# Nanobody design review: a RelE/StbE family toxin

The target is a type II toxin-antitoxin system mRNA interferase toxin of the RelE/StbE family, from Candidatus Collierbacteria.

Target sequence: MKITLSSKAERQYKSLGKAVQIITTKRIRDLGNGERIQEKKLSGYKDIFRTRVGDYRLVYKKTSTEVFIVLIGHRREIYRLLKDLF

Starting nanobody, numbered sequentially along the chain: DVQLVESGGGLVQPGGSLRLSCAASGRTSSTNAYGWFRQAPGKAREFVVAITSSGITKDAVSLEGRFTISRDNAKNTVYLQINSLRPEDTAVYYCASSRITSRGLLGREGIYDYWGQGTLVTVSS

The predicted pose of the binder on its target:
């Protein structure tokens, strides 16, 4: 599947420590492969999912052909960041 | 899996031009970006130019626009046009592919899943 990061998610990715970037990149690749991952549909948002990367959360939309990474953020901030976008 | 085979390298004179090819085969339908990298002897591999499946391009600023990427989707082939060749362009040139498309990340080696064997470009001094 095609994988695209939002402009905000791109900036968030660049600010992660290298170890977290590596794990995040692997998780993003797993999503693109259609791998079974632990994901949760976010209540109150249409077709938005999240999965864990350590203390961070990867928030995304997906279709049959694409994954769009909306946000990458610390678990303590991720719901505030979501509310600011919607 | 995606297999990438570069060709078109060789010996060229300074000021000349060269076109490299990268033939992609295998599961290419999941490829969202192609990139060119190069590695001079004894140096780290560096980003040259990339193109996304939507046609968005990114090039390394230090190369001053002398490197142009294009693709032919019908042939699953990506091209690198190198103009105004300089001795410092001497390197092994690698084609790489990724399922990730984000213009700001196209220059990062870590997002590329598959790599070709490389093709040598030598610019005479």
């Amino acid at each position: 599947m095609k994988i695209t990061l939002s402009s905000k998610a791109e900036r968030q990715y660049k600010s992660l420590g290298k170890a977290v970037q590596i794990i995040t990149t692997k998780r993003i690749r797993d999503l693109g492969n259609g791998e079974r991952i632990q994901e949760k549909k976010l209540s109150g948002y249409k077709d938005i999912f999240r999965t864990r990367v350590g203390d961070y959360r990867l928030v995304y939309k997906k279709t049959s052909t694409e994954v769009f990474i909306v946000l990458i953020g610390h678990r303590r901030e991720i719901y505030r960041l979501l509310k600011d976008l919607f | 899996d995606v297999q990438l085979v570069e060709s078109g390298g060789g010996l060229v004179q300074p000021g000349g031009s060269l076109r490299l090819s990268c033939a992609a085969s295998g599961r290419t339908s999941s490829t969202n970006a192609y990139g060119w990298f190069r590695q001079a002897p004894g140096k780290a591999r560096e980003f040259v130019v990339a193109i996304t499946s939507s046609g968005i391009t990114k090039d390394a600023v230090s190369l001053e626009g002398r490197f142009t990427i294009s693709r032919d989707n019908a042939k699953n082939t990506v091209y690198l046009q190198i103009n105004s060749l300089r001795p410092e362009d001497t390197a092994v040139y690698y084609c790489a592919s990724s399922r990730i498309t984000s213009r700001g990340l196209l220059g990062r080696e870590g997002i590329y899943d598959y790599w070709g064997q490389g093709t040598l470009v030598t610019v005479s001094s």

All structures and effects on binding described here come from computational prediction, not from laboratory measurement.

## L105→F/R108→L

Under L105→F/R108→L, predicted affinity for the target goes down. In the starting binder's CDR3, L105 rests against target helix residues E10, Y13 and K14, while R108 only grazes Y13, K14 and Q21. The mutant has no reliably modelled pose, so the cost of a bulkier ring cannot be separated from that of removing a charge. The starting sequence remains the template, the best design so far on which each mutant is built.

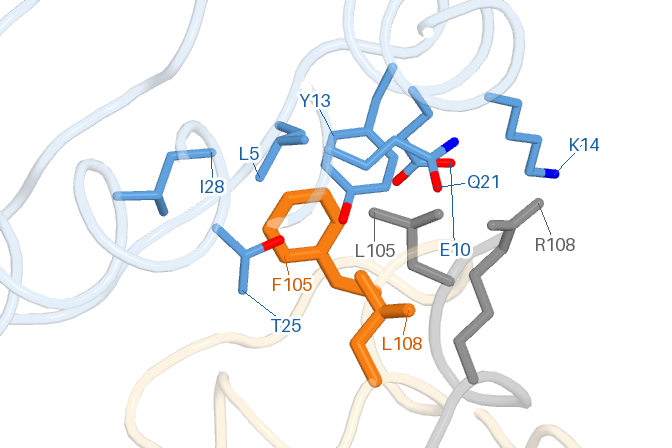
L105→F/R108→L near target E10, Y13, K14 and Q21, with old side chains gray, new ones orange and target residues blue. The close-ups each come from a single predicted structure, whose polar contacts are dashed; the discussion ignores those that don't recur across predictions.

## R99→Q/L105→I

For the R99→Q/L105→I mutant, the computed result is a gain in binding over the template. In CDR3, R99 holds a positive charge close to target R29. Neutral Q99 removes that likely repulsion, keeps the hydrogen bonds to target I3 and N33, and adds others to the backbone of M1 and G32. Binder I105 lies against target L5 and Y13, a more hydrophobic setting than the leucine's. Either substitution could account for the gain, and both are carried forward.

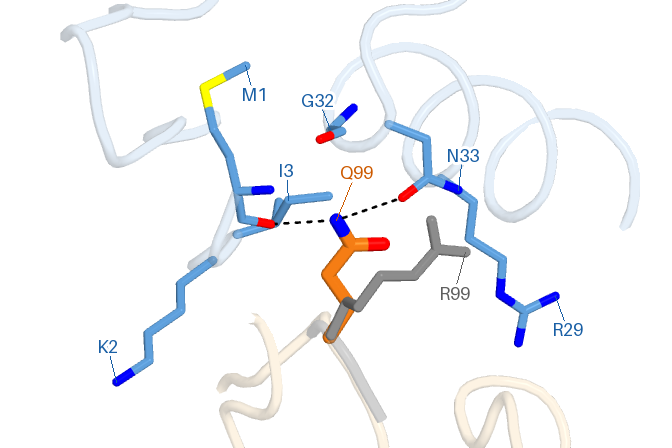
R99→Q beside target M1, I3, R29, G32 and N33.

## N32→E/G104→H

With N32→E/G104→H in place, the target is predicted to be engaged far worse than by the template. N32 in CDR1 touches target K2 and hydrogen-bonds to T4 and the I3 backbone, while the backbone of G104 in CDR3 bonds to target E10 and K14. The mutant cannot be placed with confidence. Histidine may crowd the target helix, though replacing N32 could also matter.

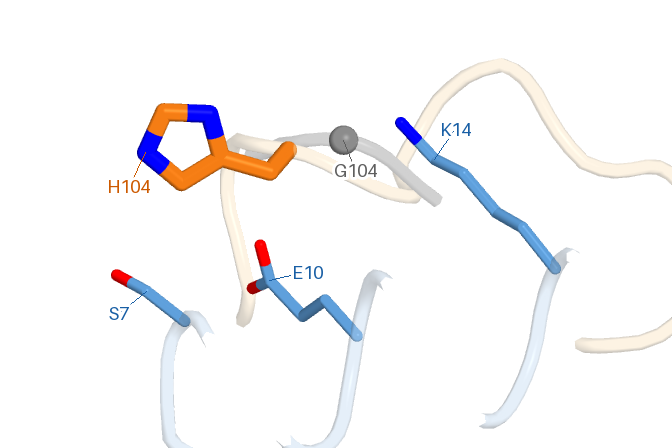
G104→H near target S7, E10 and K14.

## S30→M/G104→E

The modelled affinity conferred by S30→M/G104→E trails that of the template by a wide margin. Methionine lacks the hydroxyl of CDR1 residue S30, which hydrogen-bonds to the backbone of target M1. Glutamate at binder position 104 would bring bulk and a like charge toward target E10. Both explanations are inferences, since no dependable complex emerges.

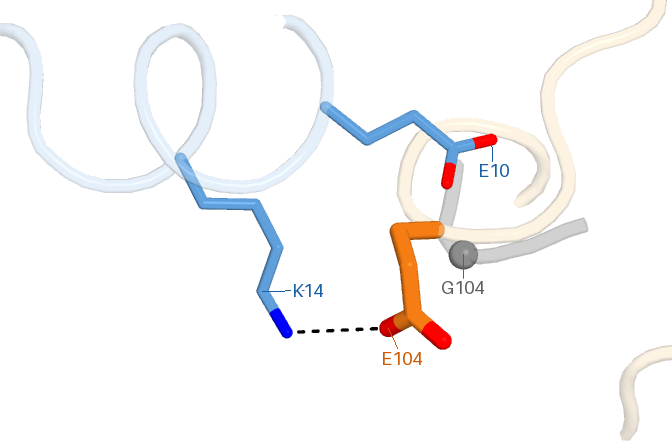
G104→E near target E10 and K14.

## G110→I

If G110→I is introduced into this template, binding is expected to weaken sharply. G110 in CDR3 hydrogen-bonds through its backbone to target R29, and the mutant has no trustworthy pose. The loop as arranged here may need glycine's flexibility to make that bond, but the contacts do not establish a cause.

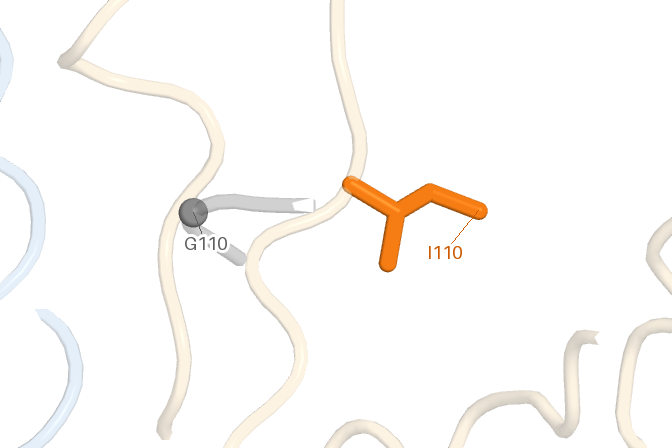
G110→I overlaid on the template's pose, with no target residue near enough to draw.

## T101→D/R108→N

Under T101→D/R108→N, computed affinity goes up. T101 in CDR3 pairs backbone to backbone with target strand residues I3 and L5. D101 keeps the I3 pairing and adds a salt bridge to neighboring K2, while the shorter N108 preserves the hydrogen bond to target Q21.

Binder S102 shifts its hydrogen bond from target E10 to the L5 backbone, and binder S30 and N32 lose bonds to the target backbone. The new charge pair is a plausible source of the gain, although it is not tested alone. Both substitutions join the template.

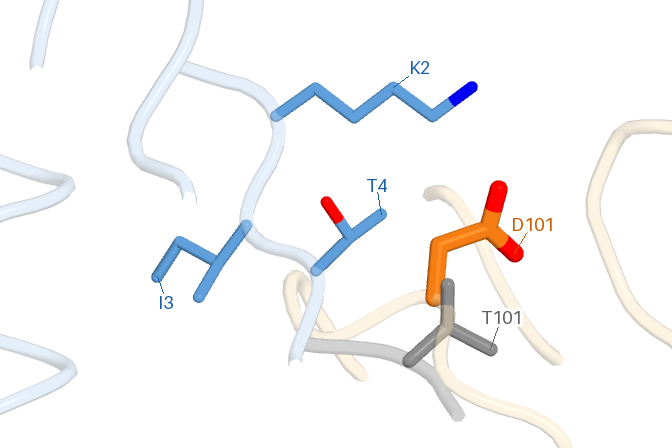
T101→D alongside target K2, I3 and T4.

## D101→F/I105→L

For D101→F/I105→L, the prediction is a large loss of binding relative to the template. F101 pairs with the target strand and touches T4, but cannot form the K2 salt bridge. L105 gives up target L5 for K14, and binder Q99 loses contacts with target M1 and I3. New hydrogen bonds from binder residues 102–104 to the target helix apparently do not compensate.

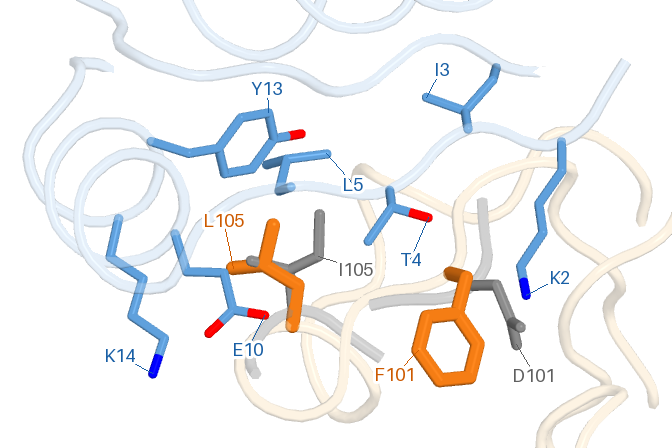
D101→F/I105→L among target K2, T4, L5, E10, Y13 and K14.

## D113→W

The predicted affinity conferred by D113→W exceeds that of the template. D113 in CDR3 forms a salt bridge with target R29, whereas W113 lies against both T25 and R29. Covering this helix surface with a broad ring seems to be worth more than the charge pair. The gain comes even though binder G110 loses its backbone bond to R29 and binder Q99 loses some packing. W113 is carried forward.

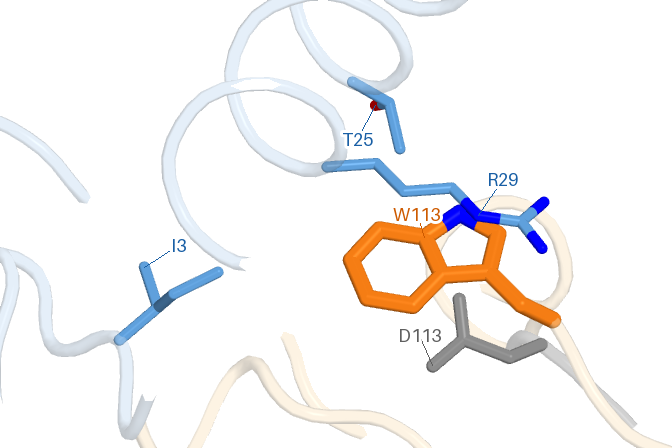
D113→W near target I3, T25 and R29.

## W113→Q

If W113→Q is introduced, binding is expected to weaken. Glutamine still leans on target R29 but no longer covers T25. Hydrogen bonds appear from binder Q99 to target N33 and from the binder I111 backbone to R29, yet the balance is unfavorable, which supports a role for the ring's larger surface. The template keeps W113.

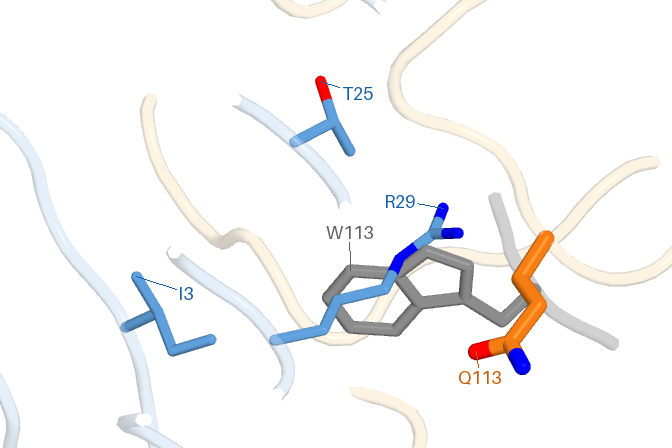
W113→Q near target I3, T25 and R29.

## D101→R/Y114→P

With D101→R/Y114→P in place, modelled engagement of the target is worse than the template's. R101 retains the backbone pairing with target I3, but puts a positive charge where K2 had an acidic partner. Binder S102 and I105 also lose contacts with target L5. At the end of CDR3, Y114 only brushes target R29, and P114 makes no lasting contact. Proline could still distort the loop, so the charge reversal may not be the whole cause.

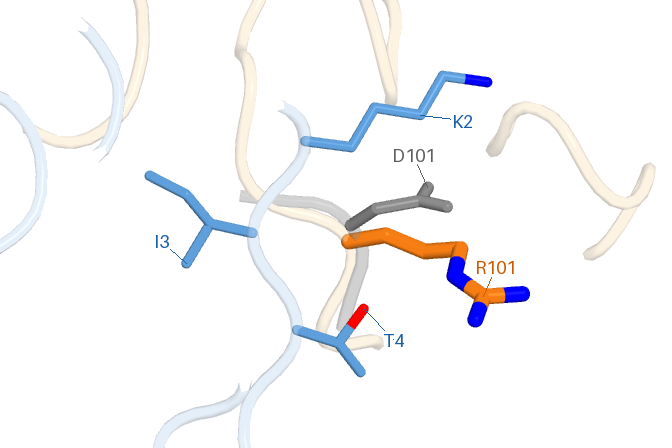
D101→R alongside target K2, I3 and T4.

## S53→A/N108→Y

Under S53→A/N108→Y, predicted affinity goes down. In CDR2, alanine gives up only a marginal contact with target K2. Y108 trades the hydrogen bond to target Q21 for packing against Y13, K14 and Q21, and binder G104 and I111 gain contacts too. The lost bond may matter, but these contacts do not readily explain the decline.

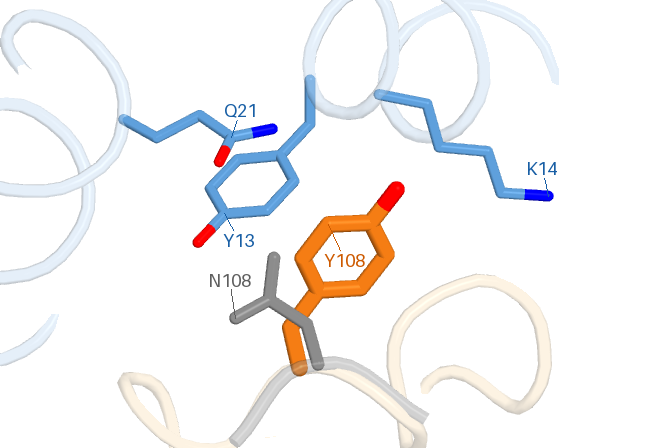
N108→Y beside target Y13, K14 and Q21.

## I105→T

For the I105→T mutant, computed binding shows a large loss relative to the template. I105 sits between the target's strand and helix, touching L5, E10, Y13 and K14. Threonine is similarly branched but smaller and polar, and it yields no convincing complex. This single substitution suggests that the site needs hydrophobic filling.

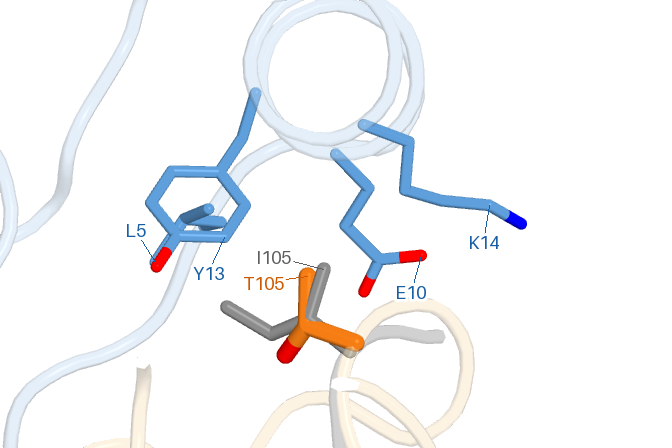
I105→T among target L5, E10, Y13 and K14.

## S53→I/G104→T

With S53→I/G104→T in place, the target is predicted to be engaged far worse than by the template. Binder S53 is peripheral, just reaching target K2, while the G104 backbone hydrogen-bonds to target E10. The mutant's pose is unresolved. A branched side chain may not fit at 104, although a contribution from I53 cannot be excluded.

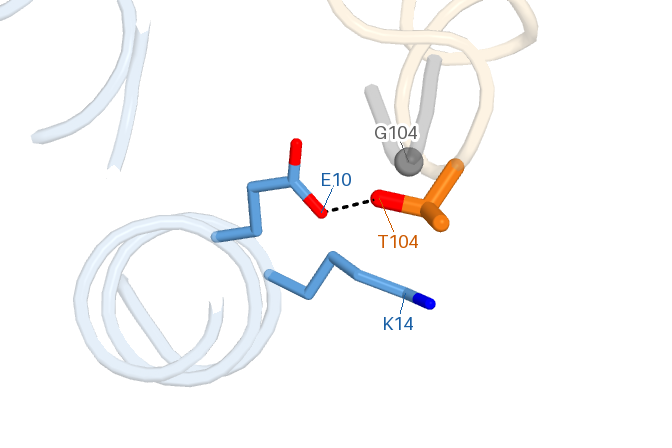
G104→T near target E10 and K14.

## A33→S/G110→I

The modelled affinity conferred by A33→S/G110→I exceeds that of the template. Where G110 only skims target T25, I110 spreads across K18, Q21, I22 and T25 on the helix. Neither alanine nor serine at CDR1 position 33 contacts the target consistently, though adjacent N32 now touches target K2. Both substitutions are carried forward.

G110→I alone is strongly unfavorable in the earlier template. The present one carries D101, N108 and W113 and has already lost the bond from G110 to target R29, which may free the loop to use isoleucine. An indirect effect of S33 is also possible.

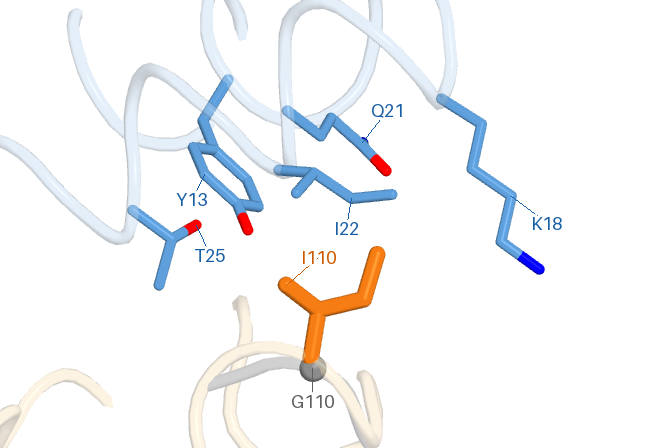
G110→I beside target K18, Q21, I22 and T25.

## G104→V

If G104→V is introduced, binding is expected to weaken greatly. In this template G104 makes only glancing contact with target E10 and K14, yet valine leaves no credible pose. This mutant isolates position 104 and agrees with those carrying histidine, glutamate or threonine there. Glycine probably allows a backbone shape or close approach that larger residues prevent.

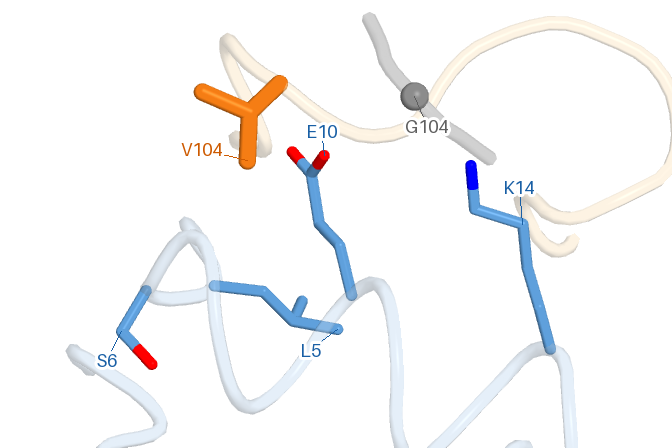
G104→V overlaid on the template's pose, near target L5, S6, E10 and K14.

## N108→G/I110→P

Under N108→G/I110→P, computed affinity drops steeply. The substitutions remove the binder side chains that hydrogen-bond to target Q21 and cover the helix from K18 to T25. Glycine also loosens the backbone while proline constrains it, so CDR3 may change shape. Without a reliable complex, these effects cannot be separated.

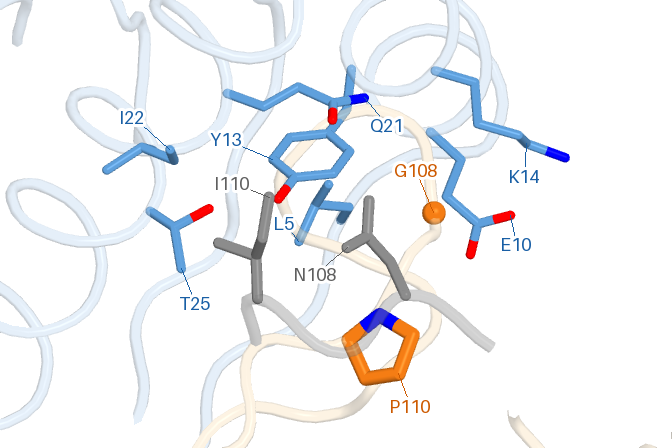
N108→G/I110→P overlaid on the template's pose, near target Y13, Q21, I22 and T25.

## Q99→N/N108→V

For Q99→N/N108→V, predicted binding is about level with the template. The shorter N99 keeps its bonds to target M1 and I3 but loses those to G32 and N33. V108 exchanges the hydrogen bond to target Q21 for contact with Y13, and binder I110 loses touch with target K18. The lost bonds may be dispensable, or the new packing may offset them. The template is unchanged.

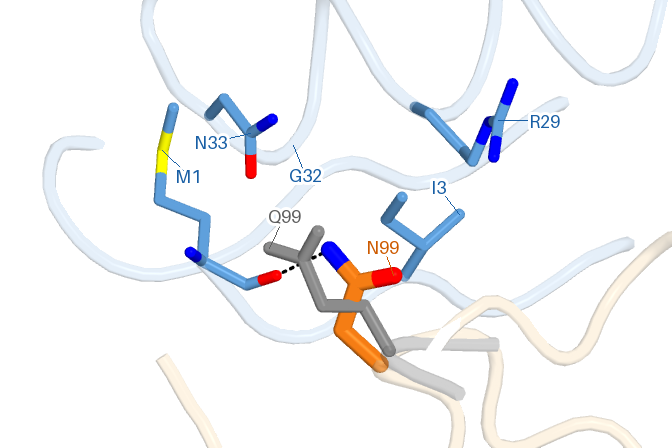
Q99→N beside target M1, I3, R29, G32 and N33.

## The resulting design and what the target wants

The best design overall is A33→S/R99→Q/T101→D/L105→I/R108→N/G110→I/D113→W. It is predicted to bind far better than the starting nanobody, and its interface is modelled with confidence.

Final sequence: DVQLVESGGGLVQPGGSLRLSCAASGRTSSTNSYGWFRQAPGKAREFVVAITSSGITKDAVSLEGRFTISRDNAKNTVYLQINSLRPEDTAVYYCASSQIDSRGILGNEIIYWYWGQGTLVTVSS

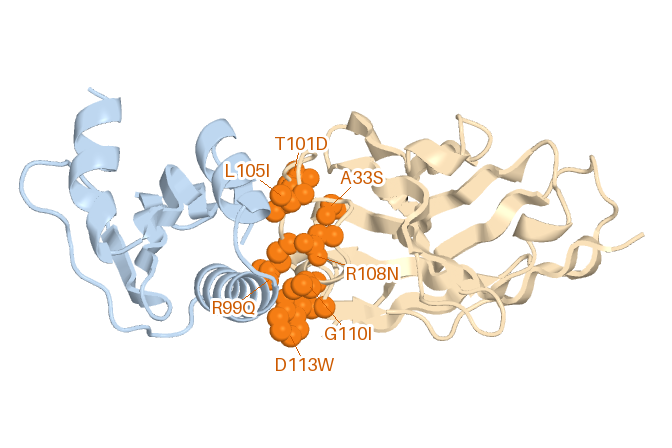
The final complex, with the target pale blue, the binder pale orange and side chains that differ from the start as orange spheres.

The predictions favor an interface carried by CDR3. Along the target's N-terminal strand, binder residues 99 and 101 pair with the I3 backbone, and I100 rests on target I3 and I28. The preferred designs have a neutral amide at 99 and an aspartate at 101 facing target K2.

Against the helices, they favor glycine at binder position 104, isoleucine at 105 between target L5 and Y13, and tryptophan at 113, which finally lies on target K26 and R29. Isoleucine at 110 covers the patch around target I22, but is favored only alongside the other final substitutions. Asparagine at 108 suits target Q21, with valine tolerated together with N99. Binder I111 adds packing against target Y13, and Y114 a hydrogen bond to target R29.

The clearest things to avoid in the binder are a larger residue at 104, a small polar one at 105 and loss of the ring at 113. Paired substitutions also argue, less directly, against positive charge at 99 or 101, aromatic rings at 101, 105 or 108, and proline at 110 or 114.